# A nanobody against a Flavobacterium TlpA family reductase

The target is a TlpA family protein disulfide reductase from Flavobacterium, possibly a single domain of the full protein.

Target sequence: MFINFWATWCPPCIAEMPSFQNLYANYQDKIIFLFVTTDSFEKANTFMNKENLTLPVYQSITNPPLEMESSTIPATFLIDKQGNIVLAKIGTANWNSDSFRGKLDQLLKK

The binder is a nanobody (VHH) of 113 residues, numbered sequentially along the chain rather than by an antibody scheme.

Starting sequence: DVQLQASGGGSVQAGGSLRLSCVASQNISSNALMGWYRQVPGSQRERVALILGLWGISAGSVEGRFTISRDNAKNSIYLQMNNLKPEDSAVYYCRAFVNGGYWGQGTQVTVSS

In silico complex, binder last:
Amino acid sequence: MFINFWATWCPPCIAEMPSFQNLYANYQDKIIFLFVTTDSFEKANTFMNKENLTLPVYQSITNPPLEMESSTIPATFLIDKQGNIVLAKIGTANWNSDSFRGKLDQLLKK
Amino acid sequence: DVQLQASGGGSVQAGGSLRLSCVASQNISSNALMGWYRQVPGSQRERVALILGLWGISAGSVEGRFTISRDNAKNSIYLQMNNLKPEDSAVYYCRAFVNGGYWGQGTQVTVSS
Repeated sequence: MFINFWATWCPPCIAEMPSFQNLYANYQDKIIFLFVTTDSFEKANTFMNKENLTLPVYQSITNPPLEMESSTIPATFLIDKQGNIVLAKIGTANWNSDSFRGKLDQLLKK
Repeated sequence: DVQLQASGGGSVQAGGSLRLSCVASQNISSNALMGWYRQVPGSQRERVALILGLWGISAGSVEGRFTISRDNAKNSIYLQMNNLKPEDSAVYYCRAFVNGGYWGQGTQVTVSS
């Protein structure tokens, strides 16, 4: 499960979204992707359409677990099939790198 | 194997509310990922809500009208659906993400205008 905390007012969050879109296109059938925002659905959906992105938008109903709390966005968490956090990244990254995709492929084999 | 039994579906007029229940046949870890999906004929199942431990998450497509919750003492999750629209008409399925995942039998929700 892939979890990204973002907002439309967050330029570093927006900067990484092209790499997320590429990753999502290749892994959406294998991994649950959650792009979690505090923005309204209307605002987030308008942003996605404007940028030609199809990333699935989600909103928290309750507070996330303490292990996923961050005062800073973007924040990204990868959770394995056993429920363990295997990656926690605060800040922007290239999510479509060969190195990261290789890590995902290894985790999916388990 | 875990068996999941979903219930609480039915017919309601637009603007109405329904509460779905899903009971697991075995004790599932309080931290296990569970969720609600929906499917209209001819379409793929759409994820509408997830709960990880007590962290409830809803899809943007339900616009904050649906609230997922968990009662670990009853091995159950719930979906409170408010301000229902005809577009919400579907078969609703619960899922548990333990041991590769288990699906419940669906429960029909029909919203008339």

The site on the target includes a strand running from V57 to S60, the following loop from I61 to P65, and nearby nonpolar residues such as M1, I3, F5, I32 and L34. The nanobody meets it mainly through CDR2, whose backbone hydrogen-bonds to the strand and loop.

All structures and binding changes here come from computational prediction, and none is measured at the bench. Each candidate is built on, and compared with, the best design so far, called the template.

## CDR2 along the target's strand

The first candidate carries S58->M in CDR2 and is predicted to improve binding. Like serine, methionine makes a backbone hydrogen bond with target Q59 and rests against target I61. The new contacts appear at the binder's framework residue E63, which now meets target S40 and hydrogen-bonds to Q59 and the backbone of F41. The longer, nonpolar side chain may cover I61 better and settle the neighboring framework. This candidate becomes the template.

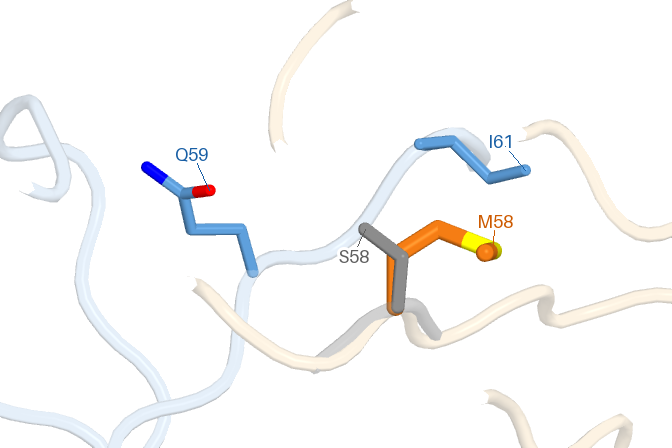
S58->M beside target Q59 and I61, with the old side chain in gray, the new one in orange and target residues in blue. Dashes in these pictures mark polar contacts in a single prediction; the text counts only contacts that most of the models share.

For I57->N + M58->V + F97->I, the predicted effect is strongly negative. Binder N57 keeps the contact with target Y58, reaches L34 and hydrogen-bonds to S60, while V58 preserves the contacts of methionine. In CDR3, I97 only grazes target I32, where phenylalanine packed. Binder R47 and A59 stop packing against target Y58, and E63 loses its bond to Q59. Placing a polar amide among nonpolar groups may cost more than its hydrogen bond returns, though any of the mutations could be responsible.

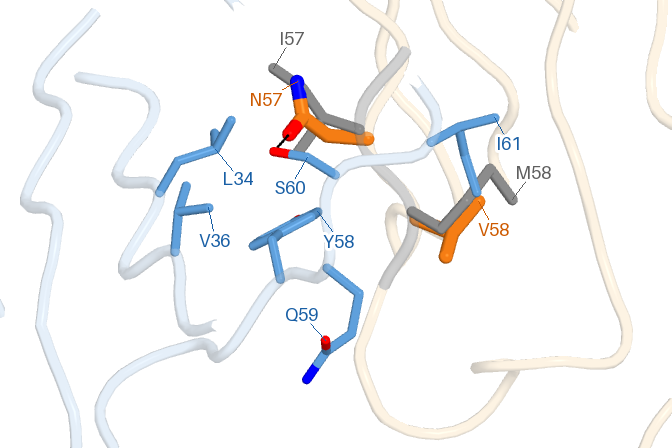
I57->N and M58->V with target L34, V36 and Y58 through I61.

L54->N + G56->S + I57->V, all in CDR2, is predicted to impair binding. The backbone bonds from binder positions 54 and 56 to target T62 and I61 survive. Valine, one carbon shorter than isoleucine, only brushes target Y58 and its neighbors, and binder E63 lets go of S40 and Q59. Looser packing is a plausible cause, but so is the loss of glycine's backbone freedom.

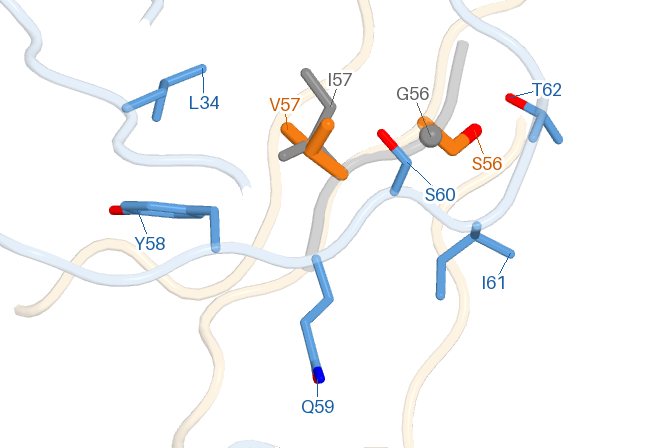
G56->S and I57->V near target L34 and Y58 through T62.

With L54->Q alone, predicted binding is essentially unchanged. Either residue hydrogen-bonds to target T62 through its backbone, so the side chain appears to matter little. The template keeps leucine.

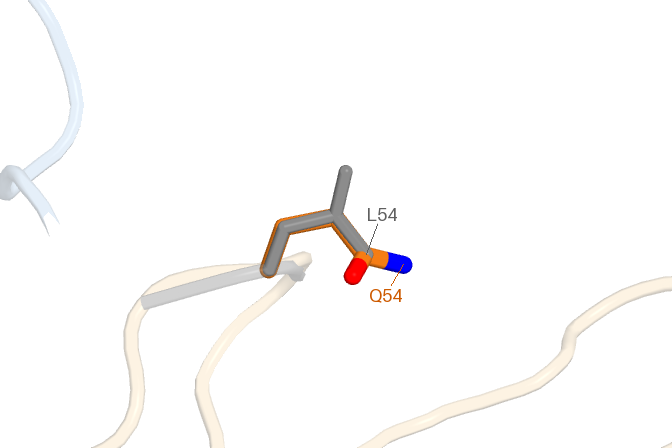
L54->Q, with no target residue close enough to be drawn.

## The proline loop and the adjoining nonpolar surface

The predicted effect of L33->N + W55->Y + F97->L is positive. In CDR2, tyrosine retains tryptophan's hydrogen bond to target S60 and its packing against F5, N63, P64, P65 and M68. It gives up I3 but adds close contact with S60 and T62. Aromatic faces generally sit well against proline rings, which suits both residues to this spot.

In CDR1, N33 largely withdraws from target M1, which binder L52 now touches, and L97 takes over phenylalanine's contact with target I32. The gain cannot be assigned to one mutation, and all three enter the template.

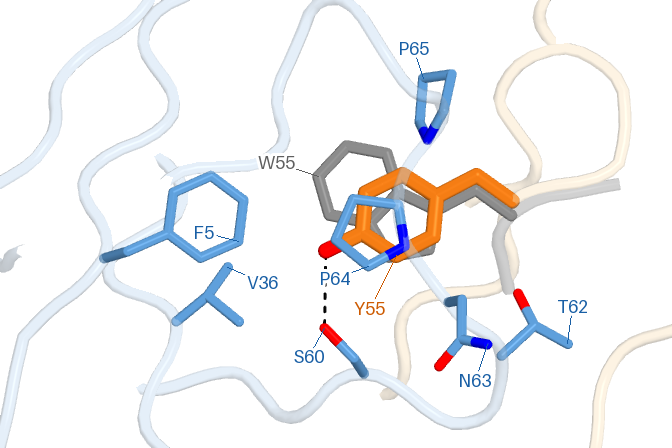
W55->Y among target F5, V36, S60 and T62 through P65.

A59->V is predicted to impair binding severely, and the model finds no reliable way to place the nanobody. In the template, this CDR2 alanine lies against target Y58, between binder residues whose backbones bond to the target's strand. A branched side chain probably does not fit where the chains run so close.

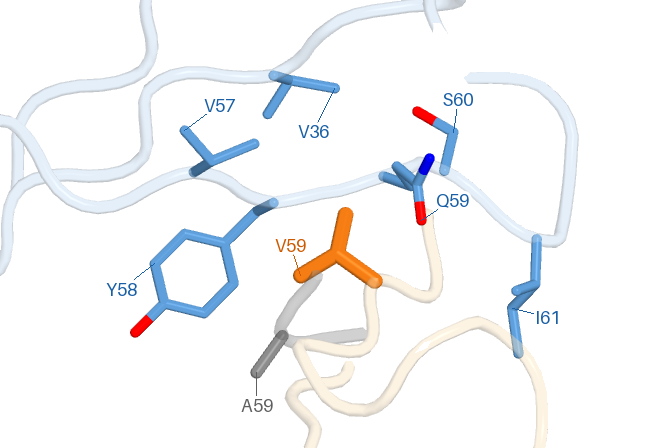
A59->V laid onto the template's pose, beside target V36 and V57 through I61.

Next comes L50->V + Y55->L + M58->Q in CDR2, with a large negative predicted effect. Binder V50 holds target L34 but loses M1. L55 still touches target F5, P64 and P65, but cannot hydrogen-bond to S60 and loses T62, N63 and M68. Q58 keeps its backbone bond but leaves target I61, and the bond between binder G56 and I61 also goes. Binder L52 and I57 pick up nonpolar contacts, which apparently do not make up for the thinner packing at the mutated positions.

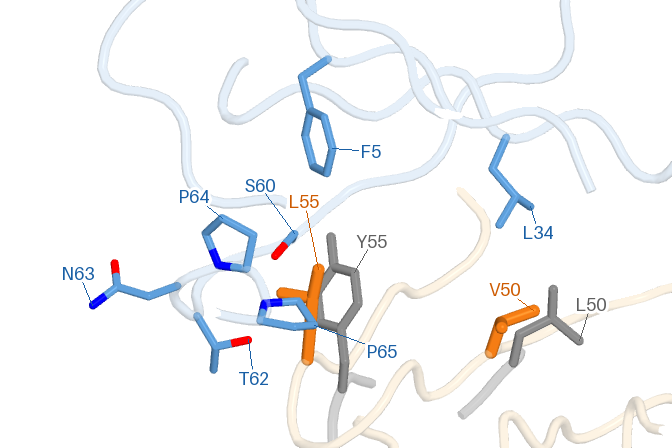
Y55->L and L50->V with target F5, L34, S60 and T62 through P65.

L54->F has a neutral predicted effect and is not carried forward. The backbone bond to target T62 persists and the ring gains no contact. As with glutamine, this fits a side chain that points away from the target.

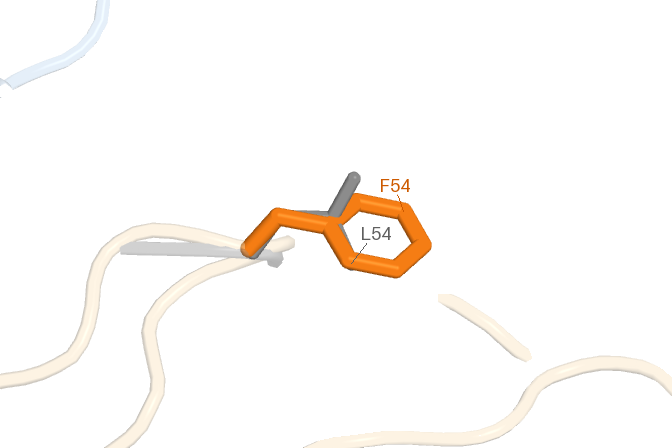
L54->F, with no target residue near enough to show.

The combination N33->A + L52->S + I57->L is predicted to impair binding greatly. Neither binder A33 nor S52 stays in contact with the target, so M1 loses a leucine partner. L57 keeps target Y58 and extends to L34 and V36, while the framework loses its contacts from S61 to target F41 and from E63 to target S40. Either the uncovered methionine or the different branching at position 57 could account for the drop.

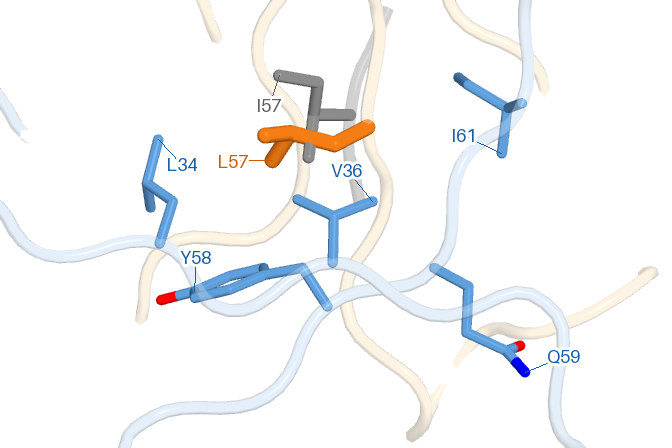
I57->L near target L34, V36, Y58, Q59 and I61.

## The CDR2 side chains facing target S60, Y58 and I61

M58->R leaves predicted binding about where it was. Arginine keeps the backbone bond to target Q59 and lies against I61, presumably using its long aliphatic stem much as methionine does. Binder N99 gains a backbone bond with target K81, while binder T67 loses touch with I61. Methionine stays in the template.

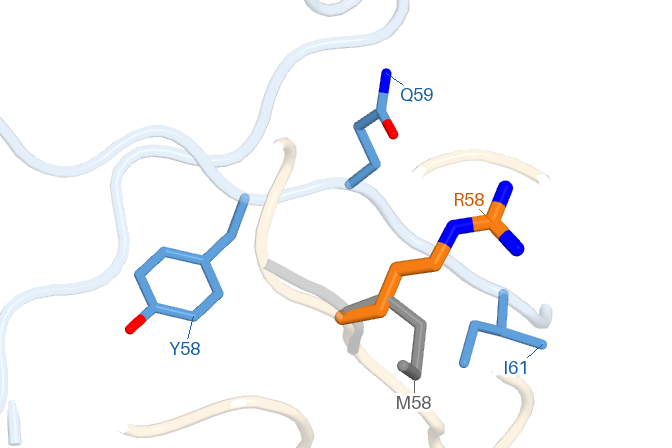
M58->R beside target Y58, Q59 and I61.

For L52->I + Y55->W + I57->F, the predicted effect is sharply negative. Binder I52 still meets target M1, and W55 keeps the S60 hydrogen bond and the proline contacts. F57 leaves target Y58 for I3, L34, V36 and S60, and binder L54 loses its backbone bond to T62. The bulky ring may displace CDR2, although it is not tested alone.

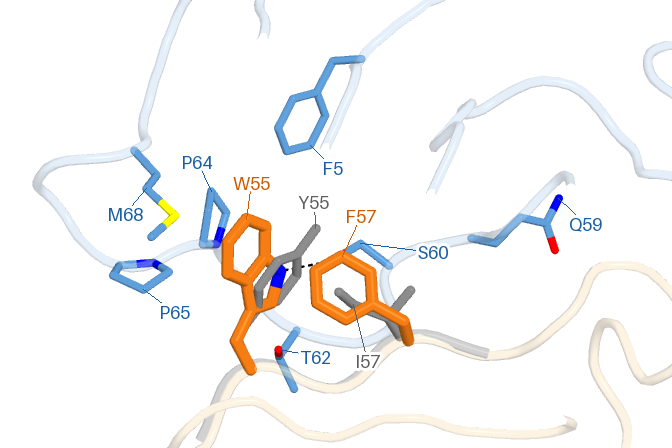
Y55->W and I57->F with target F5, Q59, S60, T62, P64, P65 and M68.

On its own, I57->K is predicted to impair binding heavily, and no trustworthy pose emerges. Isoleucine rests against target Y58, close to L34 and V36. Lysine would probably bury a charge in this largely nonpolar space.

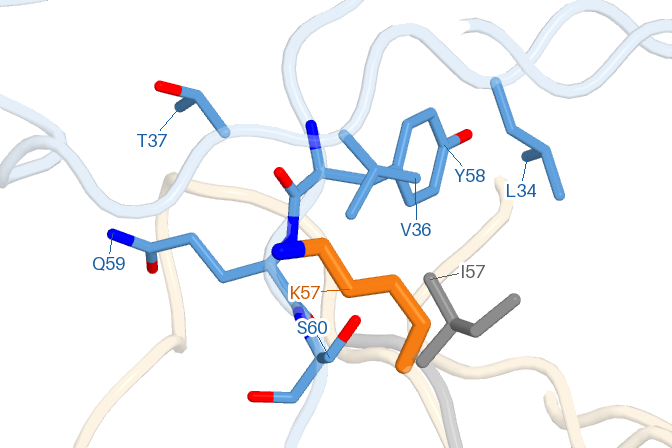
I57->K overlaid on the template's pose, near target L34, V36, T37 and Y58 through S60.

Y55->W + I57->F + M58->S also has a strongly negative predicted effect. Binder W55 bonds to target S60 but lacks tyrosine's contacts with T62 and N63. F57 touches target Y58 this time, along with L34, V36 and S60, and S58 keeps methionine's contacts. However, binder S61 and E63 lose contacts with target S40 and F41, partly undoing what appeared when methionine was introduced. Both the shorter side chain at 58 and crowding at 57 may contribute.

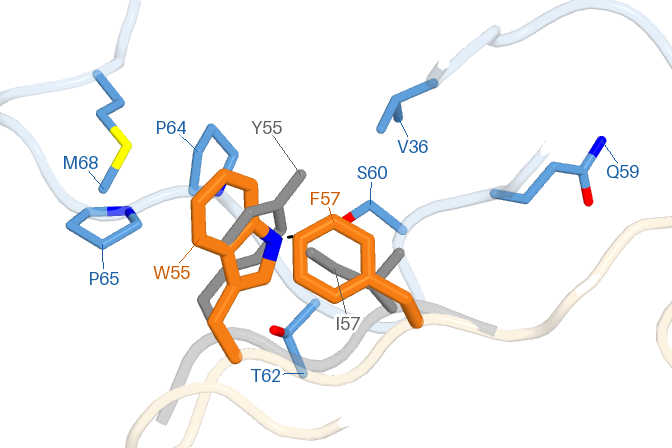
Y55->W and I57->F near target V36, Q59, S60, T62, P64, P65 and M68.

Y55->F + G56->R + A59->V is predicted to impair binding drastically, leaving no dependable pose from which to read contacts. Phenylalanine lacks the hydroxyl that can bond to target S60, and arginine adds bulk where glycine's backbone meets target I61 and T62. Since A59->V is comparably damaging by itself, this candidate says little about the other two mutations.

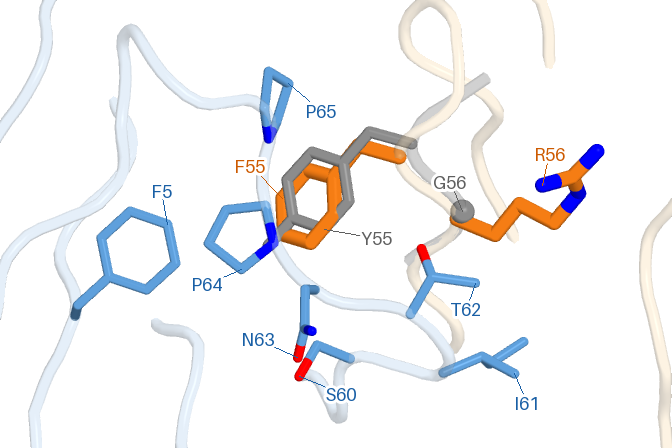
Y55->F and G56->R with target F5 and S60 through P65.

## The surfaces around target M1 and F5

A large negative effect is predicted for L52->I + Y55->H + L97->H. Binder I52 extends from target M1 to I3 and I79, N33 packs against M1, and H97 maintains contact with I32. H55 still bonds to target S60 and touches F5, P64 and P65, but its smaller ring no longer packs against S60, T62, N63 or M68. Binder S61 also leaves target F41. The extra contacts around M1 do not seem to offset these losses.

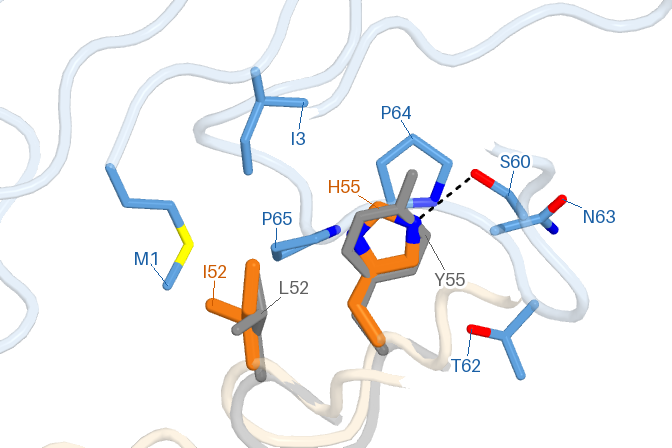
Y55->H and L52->I with target M1, I3, S60 and T62 through P65.

With Y55->H alone, the predicted effect is again strongly negative. Histidine makes the same reduced contacts, while binder L54 loses its bond to target T62 and binder S61 loses F41. This mutation could therefore explain the previous result by itself. Because the bond to target S60 survives, the likely problem is a ring too small and polar for this surface.

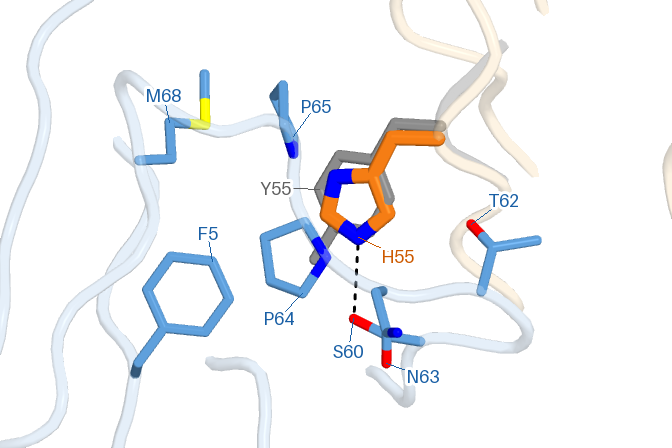
Y55->H among target F5, S60, T62 through P65 and M68.

L52->F in CDR2 is predicted to impair binding. Phenylalanine keeps target M1 and adds I3 and L34, but the backbone bond from binder L54 to target T62 disappears. The ring may gain its contacts at the price of pushing the loop out of position.

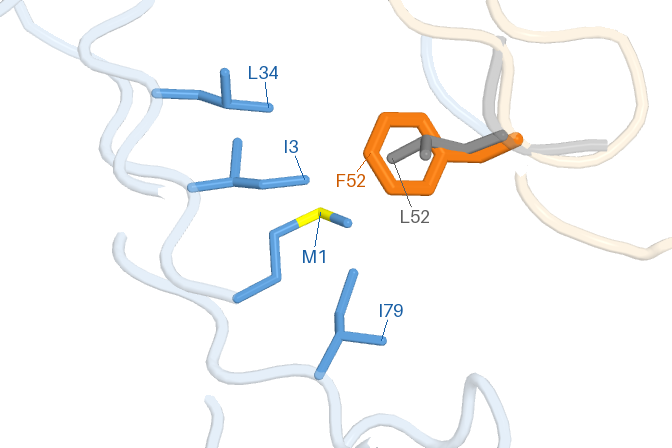
L52->F beside target M1, I3, L34 and I79.

Y55->W makes no appreciable difference to predicted binding, and the template keeps tyrosine. Tryptophan bonds to target S60 and covers F5, the prolines and M68, gaining I3 while giving up packing against S60 and T62. This suggests that the earlier gain from L33->N + W55->Y + F97->L owes more to positions 33 or 97. It also points to I57->F, or its companion mutations at 52 and 58, in the two losses that included tryptophan.

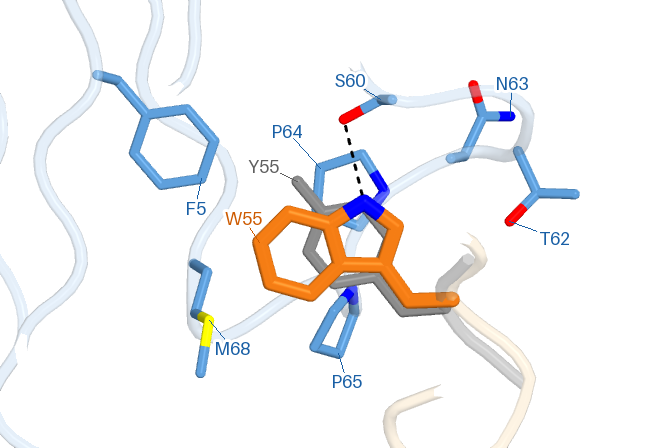
Y55->W among target F5, S60, T62 through P65 and M68.

## The whole interface

The best design overall is the template carrying L33->N + W55->Y + S58->M + F97->L. It is predicted to bind better than the starting nanobody, and its interface is modelled with confidence.

Final sequence: DVQLQASGGGSVQAGGSLRLSCVASQNISSNANMGWYRQVPGSQRERVALILGLYGIMAGSVEGRFTISRDNAKNSIYLQMNNLKPEDSAVYYCRALVNGGYWGQGTQVTVSS

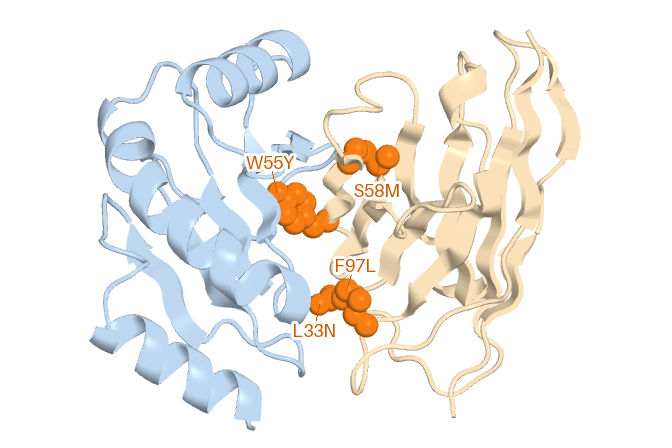
The final complex, with the target in pale blue, the binder in pale orange and the side chains that differ from the start as orange spheres.

The predictions favor a binder whose backbone follows the target's strand and loop, with binder G60, M58, G56 and L54 hydrogen-bonding to target V57, Q59, I61 and T62. Binder position 55 calls for a large aromatic that also bonds to target S60, either tyrosine or tryptophan. Against target Y58, the preference is for isoleucine at 57 and a small alanine at 59. Every candidate that replaces I57 fares worse, though only lysine is tested alone. Position 58 suits a long side chain over target I61, such as methionine or arginine, while position 54 tolerates varied side chains.

Around this core, the favored design has binder leucines at 50, 52 and 97 covering target M1, L34 and I32, framework R47 on target Y58, and framework S61 and E63 near target F41. The predictions argue against histidine at 55, lysine at 57, valine at 59 and phenylalanine at 52, and against adding side-chain contacts at the expense of the backbone pairing.